How can a small protein grip a largely helical surface where greasy leucines and methionine lie among tyrosines, a histidine, amides and charged groups? Covering the greasy parts is generally favorable, but any polar group buried along the way loses its water and needs a new partner. A site on the CRISPR-associated protein Cas8c/Csd1 (subtype I-C/Dvulg) from Lachnospiraceae poses this problem, here for a nanobody. Every structure and binding outcome below is computed, and none is measured.

The target sequence is: MSLNEESRNRDYLYGRLLAMADRIEYRTFDRDEDGKRVTNAKRYMNAFAQHPYQTWKVLEERIQPYLQKLDIKERNSYNKTLDEIYELFDEKEFTNNDRLEGLYLLGYHSQSYELKYRPKKAEEEKE

The starting nanobody is: QVQLQESGGGLVQAGGSLRLSCAASGNSISDDLMGWYRQAPGKEREFVAAIDSAGNTAYADSVKGRFTISRDNAKNTVYLQMNSLKPEDTAVYYCASSYDDYWGQGTQVTVSS

This is the structural model for those sequences.
């Protein structure tokens, strides 16, 4: 399913944020050294679903060092996407800490698929 | 690292049913976000269904009401029950774990009219 870049649904948007946090950290993993390492997004996944606003404050802080490890082009691309997601939130809905329902799964998988299988490598690799 | 093996595909007439299984090994999937994707020839892989560790589910609009995702944590397995199958459901079906970035071979579902 294609990413719905215009959805303003709180749960969908939080799902997108979770996928972003997961990918940003994962992108810094060294395959040989970090084989079975678990990202903070996966570690806090259940807490995130139950208390999304509170848990996001933790995750957002935890991913900052990983963002700084990425090259400037990749970091700027992730920061741009994060800003786009934040712009879609209604402020009242962003601070709504009620548990997430199933639509956050759709947001997570759609954003994760975009990050994994879109040709981002083509942007970094000029022809 | 989790390893996933899809099974249960086959040839079925339109209106029929199939049940897909995704057996996981290497790690428990009981606290994971599990999903099903599908890919028809010449098309992009698309989301079908997902289930979280608390049992919340989500479905693509094209399958909602016809497909049901479920999990059996004791068997470390996720299922996709597919009812009222249509020719447009023809695809290779893949299960996915949030712990791993790779795809297996999948299981072929072919729905004839």
């Amino acid at each position: 399913m294609s990413l719905n870049e215009e959805s303003r649904n709180r749960d969908y948007l939080y799902g997108r944020l979770l996928a972003m946090a997961d990918r940003i950290e994962y992108r810094t993993f060294d395959r040989d050294e970090d084989g079975k390492r678990v990202t903070n997004a996966k570690r806090y996944m259940n807490a995130f679903a139950q208390h999304p606003y509170q848990t996001w404050k933790v995750l957002e802080e935890r991913i900052q060092p990983y963002l700084q490890k990425l090259d400037i082009k990749e970091r700027n691309s992730y920061n741009k996407t994060l800003d786009e997601i934040y712009e879609l939130f209604d402020e009242k809905e962003f601070t709504n800490n009620d548990r997430l329902e199933g639509l956050y799964l759709l947001g997570y998988h759609s954003q994760s698929y975009e990050l994994k299988y879109r040709p981002k490598k083509a942007e970094e690799e000029k022809e | 690292q989790v390893q996933l093996q899809e099974s249960g595909g086959g040839l079925v007439q339109a209106g029929g049913s199939l049940r897909l299984s995704c057996a996981a090994s290497g790690n428990s999937i009981s606290d994971d976000l599990m999903g099903w994707y599908r890919q028809a020839p010449g098309k992009e892989r698309e989301f079908v269904a997902a289930i979280d560790s608390a049992g919340n589910t989500a479905y693509a609009d094209s399958v909602k009401g016809r497909f049901t995702i479920s999990r059996d944590n004791a068997k470390n397995t996720v299922y996709l029950q597919m009812n009222s199958l249509k020719p447009e459901d023809t695809a290779v079906y893949y299960c996915a774990s949030s712990y791993d970035d790779y795809w297996g071979q999948g299981t072929q579902v072919t729905v004839s009219s």

Numbering runs sequentially along each chain, without an antibody scheme. Substitutions are always in the binder, and each variant is built on and compared with the baseline, the best design so far.

## An isomer in CDR1

Does Leu33Ile matter, when it only moves a methyl group? It is predicted to strengthen binding. Leucine lies against the target's Met45, Tyr104 and Leu105; isoleucine keeps Met45 and Leu105 but trades Tyr104 for Tyr108 and His109. Its shape may suit this patch better, though other new contacts, including a salt bridge from binder Asp32 to target Lys42, could contribute. This variant becomes the baseline.

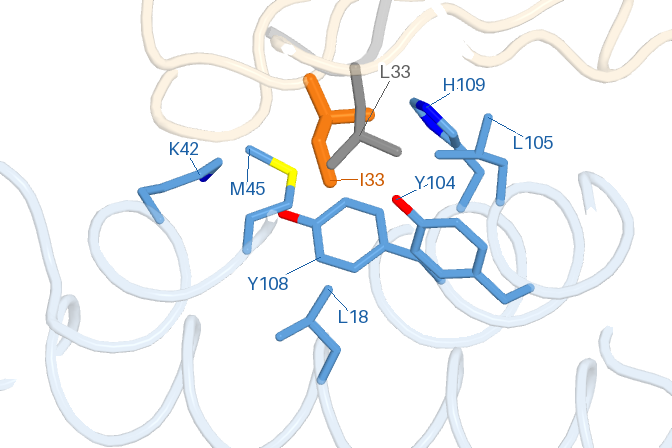
Leu33Ile near Met45, Leu105, Tyr108 and His109, with the old side chain gray, the new one orange and target residues blue. Dashes in these pictures mark polar contacts in a single prediction; the description keeps to bonds found in a majority of the models.

## More bulk in CDR2

What does Ala54Leu bring? The ranking hardly moves. Alanine only grazes the target's Asn46, while leucine rests against it. Pressing hydrocarbon onto a polar amide probably earns little, and the baseline stays.

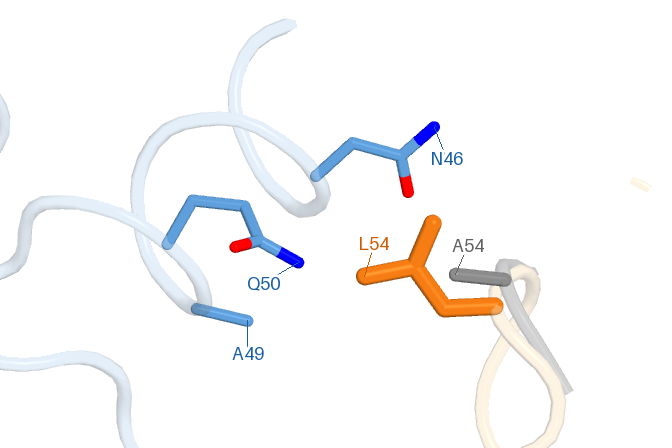
Ala54Leu beside the target's Asn46, Ala49 and Gln50.

## An amide at position 58

Is there a place for Ala58Gln? The variant ranks worse. Alanine sits against the target's Leu105, and glutamine extends that contact to Gly102, plausibly bringing its amide into a spot with no partner for it. Elsewhere a salt bridge forms, but binder Trp103 loses its hydrogen bond to target Tyr117. Alanine stays.

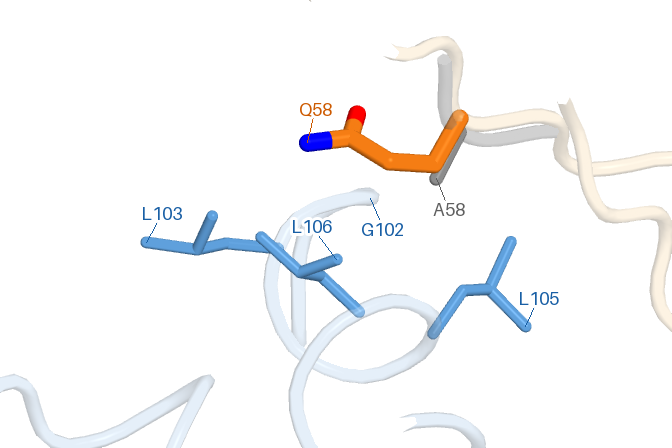
Ala58Gln with the target's Gly102, Leu105 and Leu106.

## The ring in CDR3

What follows from Tyr99Ile? Predicted binding is essentially unchanged. Tyrosine touches and hydrogen-bonds with the target's Tyr26 and Thr39, whereas isoleucine leans on Lys42, and binder Ser98 loses its hydrogen bond to that lysine. Such different arrangements ranking alike suggests a tolerant position. The baseline keeps tyrosine.

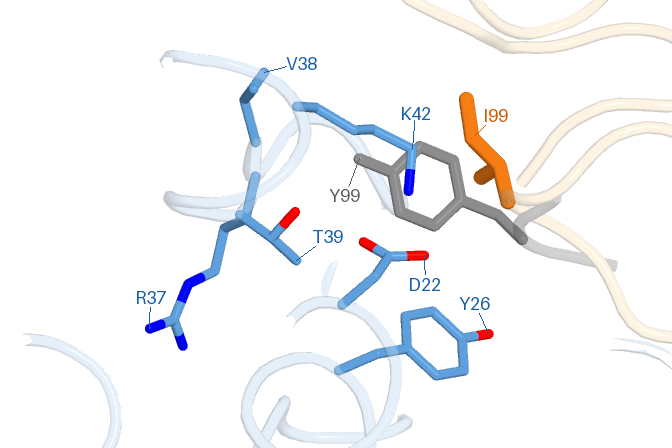
Tyr99Ile among the target's Tyr26, Thr39 and Lys42.

## Polar swaps in two loops

How does Asn56His + Asp100Glu fare? The predicted effect is negative. Histidine, like asparagine, only brushes the target, and residue 100 keeps its backbone hydrogen bond to target Lys116. Farther off, binder Asn27 and Trp103 lose hydrogen bonds. The local contacts explain little, neither substitution can be singled out, and both are dropped.

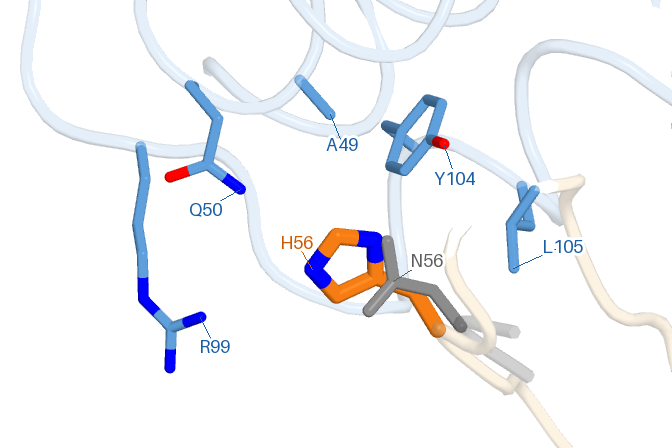
Asn56His near the target's Gln50, Arg99, Tyr104 and Leu105.

## A thioether at position 52

Would Asp52Met suit this partly greasy surface? It is expected to reduce affinity sharply. Aspartate hydrogen-bonds to the target's Tyr104 while lying against Leu105. With methionine, the prediction finds no reliable binding arrangement, so there are no new contacts to read. A longer side chain without the carboxylate seems a poor substitute, and aspartate remains.

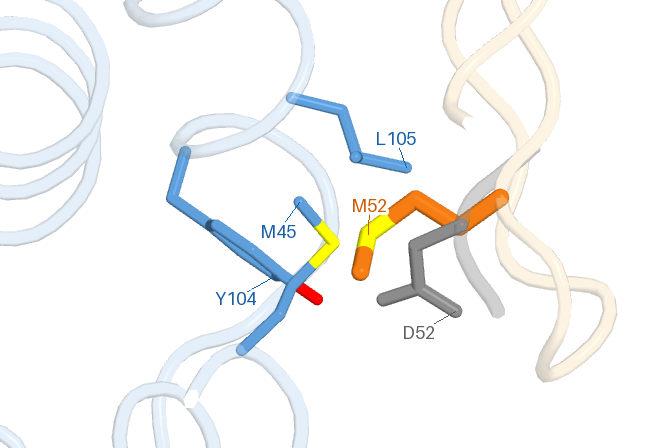
Asp52Met with the target's Met45, Tyr104 and Leu105.

## Larger surfaces in CDR1

What about Asp31Ile + Gly35Tyr? This variant ranks about level with the baseline. Ile31 settles against the target's Val38 and Tyr35 against His109, both only skimmed by the old residues. However, binder Ile33 and Phe47 lose touch with His109, and Asp32 loses its salt bridge. Gains and losses may cancel, and the pair is set aside.

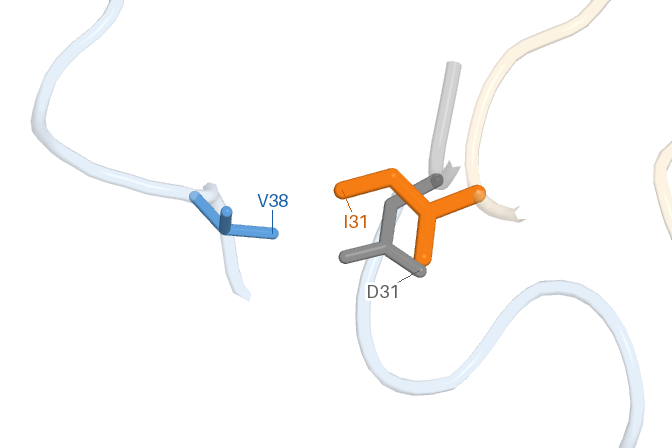
Asp31Ile next to the target's Val38.

## A histidine and a longer acid

Is Asn27His + Asp52Glu a conservative change? It is predicted to weaken binding. Glutamate retains aspartate's hydrogen bond to target Tyr104 and its contact with Leu105. Histidine gives up asparagine's hydrogen bond to the target's Gly35 backbone and its contact with Lys36, and binder Asp32's salt bridge also goes. Those losses or glutamate's extra length could be responsible, and neither substitution is kept.

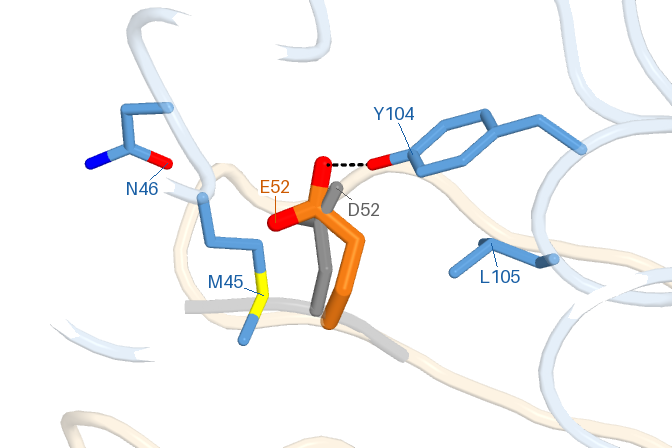
Asp52Glu with the target's Met45, Asn46, Tyr104 and Leu105.

## Branching at position 52

How does the more compact Asp52Ile compare? It ranks worse than the baseline. Isoleucine preserves the contact with target Leu105 but cannot hydrogen-bond to Tyr104. Since nothing else is substituted, this points to the value of aspartate's polar contact, and aspartate stays.

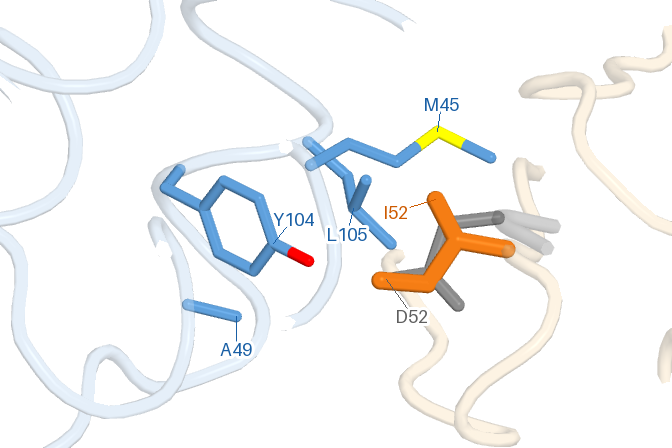
Asp52Ile among the target's Met45, Ala49, Tyr104 and Leu105.

## Aromatics in CDR2

Can the site accommodate Asp52Phe + Thr57Trp? The predicted effect is strongly negative, and no dependable complex emerges. Phenylalanine removes the group that bonds to target Tyr104, while tryptophan replaces a threonine that scarcely reaches Gly102 and Leu105. The result fits the earlier substitutions at 52, although tryptophan may share the blame. Both are discarded.

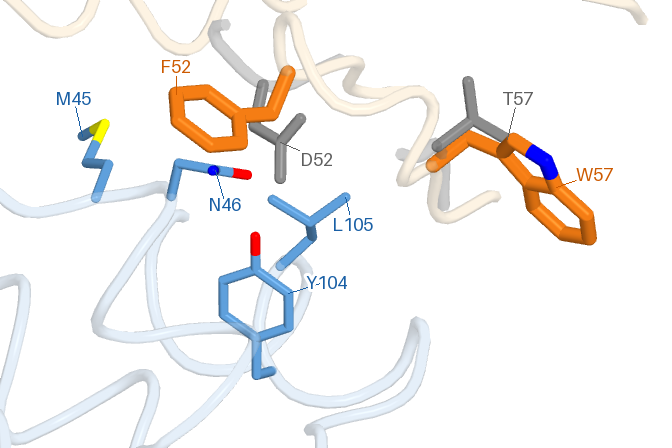
Position 52 in Asp52Phe + Thr57Trp, with the target's Met45, Tyr104 and Leu105.

## Two hydroxyls

What happens with Ala50Ser + Asp100Thr? The pair is expected to enhance affinity greatly. Alanine merely touches the target's His109; serine adds a hydrogen bond to it and also contacts Leu105. Threonine keeps aspartate's backbone bond to target Lys116 while removing a charge.

A small hydroxyl partnering the histidine is an attractive explanation, but neither substitution is tested alone. Other contacts move too: binder Ala58 reaches target Leu106, while Tyr99 leaves target Tyr26. Both substitutions enter the baseline.

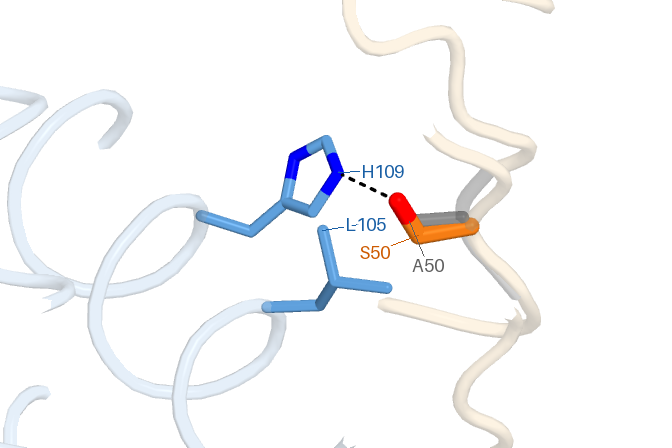
Ala50Ser beside the target's Leu105 and His109.

## Two carboxylates

Where does Ile33Asp + Thr100Asp lead? It ranks far worse, with no trustworthy docked structure. In the baseline, Ile33 nestles among the target's Met45, Leu105, Tyr108 and His109, where burying a charge should be costly. Aspartate at 100, a backbone contact with target Lys116, is tolerated in earlier designs, so position 33 is the likelier culprit, though unproven. The baseline stands.

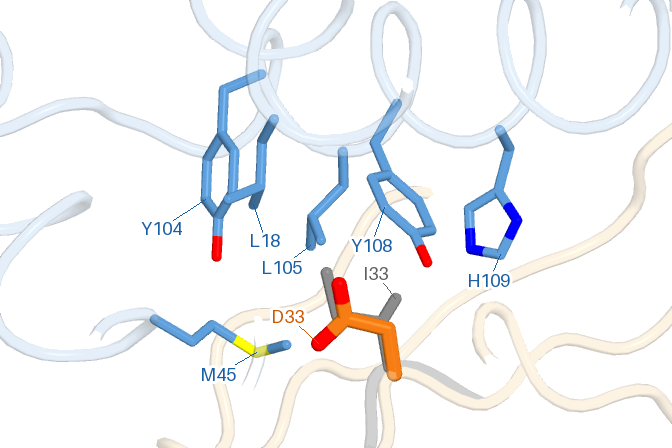
An overlay of Ile33Asp among the target's Met45, Leu105, Tyr108 and His109.

## Hydrocarbon in CDR2 and CDR3

What does Ala54Leu + Ser98Ile do? The predicted effect is positive. Residue 98 exchanges a hydrogen bond to target Lys42 for contact with the rings of Tyr108 and His109, a natural setting for isoleucine. Residue 54 goes from grazing target Asn46 to lying against Ala49 and Gln50.

The whole nanobody shifts, gaining hydrogen bonds from its Asp31, Glu44 and Asn56 while its Asp101 loses a salt bridge to target Arg23. Ala54Leu alone is neutral on an earlier baseline, which hints at Ile98, but the two may cooperate in this new placement. Both are carried forward.

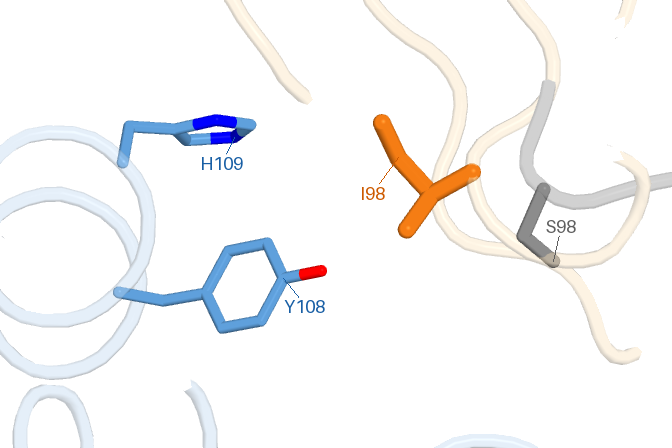
An overlay of Ser98Ile with the target's Tyr108 and His109.

## Leucine with an acid

How does Ile33Leu + Thr57Asp perform? It is predicted to weaken binding substantially. Leucine keeps the contact with target Leu105 but loses Met45, and binder Tyr37 no longer hydrogen-bonds to target His109. Aspartate at 57 remains as peripheral as threonine. This agrees with the earlier preference for isoleucine, though the added charge could also hurt. Neither is adopted.

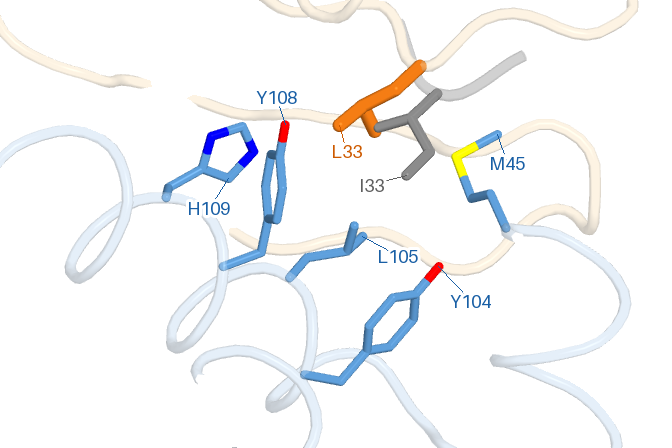
Ile33Leu among the target's Met45, Leu105, Tyr108 and His109.

## Exchanging branched side chains

Does Ile33Thr + Thr57Val, which preserves branching at both positions, preserve the fit? The variant ranks much worse. Threonine at 33 holds the target's Met45 but loses Leu105, and binder Tyr37 again loses its bond to His109. Valine at 57 makes only the same glancing contact as before. Branching alone is apparently insufficient at 33, although valine's share is unknown. The baseline is retained.

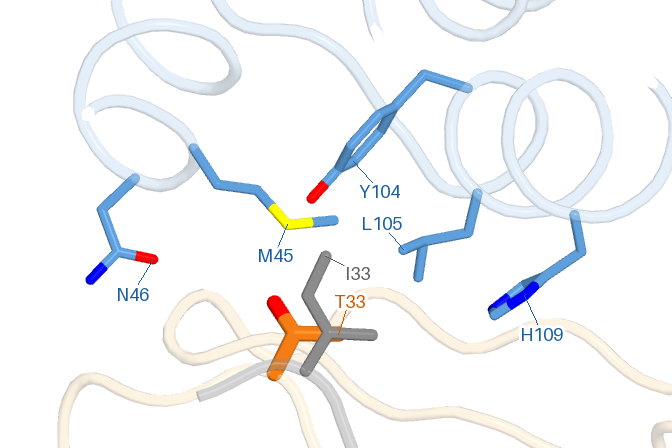
Ile33Thr with the target's Met45, Tyr104, Leu105 and His109.

## A smaller residue at position 59

Does Tyr59Val make a difference? The predicted effect is negligible. Both side chains lie at the fringe of the target's Leu106, so there is probably little to gain or lose. Tyrosine stays.

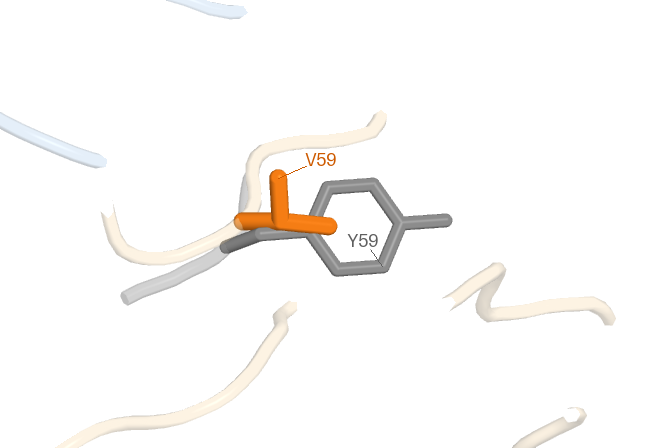
Tyr59Val, with no target residue close enough to be drawn.

## What the target asks of a binder

The best design carries Leu33Ile + Ala50Ser + Ala54Leu + Ser98Ile + Asp100Thr. It ranks far better than the start, and its interface is predicted with confidence.

Its sequence is: QVQLQESGGGLVQAGGSLRLSCAASGNSISDDIMGWYRQAPGKEREFVASIDSLGNTAYADSVKGRFTISRDNAKNTVYLQMNSLKPEDTAVYYCASIYTDYWGQGTQVTVSS

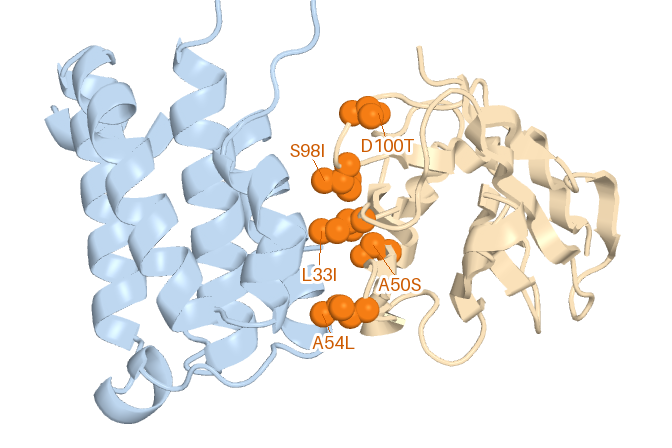
The final complex, with the target pale blue, the binder pale orange and side chains that differ from the start as orange spheres.

The predictions favor fitted hydrocarbon interleaved with well-placed polar groups. At binder position 33 they favor isoleucine, against target Met45 and Leu105, and at 52 a short acid that hydrogen-bonds to target Tyr104. Target His109 is a hub, hydrogen-bonded by binder Tyr37 and Ser50 and flanked by Phe47 and Ile98. A small alanine at 58 suits target Leu105 and Leu106. Ser50 with Thr100, and Leu54 with Ile98, are supported as pairs, while positions 59 and 99 appear more forgiving.

The predictions argue against hydrophobic replacements for Asp52, glutamine at 58 and, less directly, polar or charged residues at 33. Extra contact alone is a poor guide: the favored side chains match both the shape and the polarity of the surface they meet.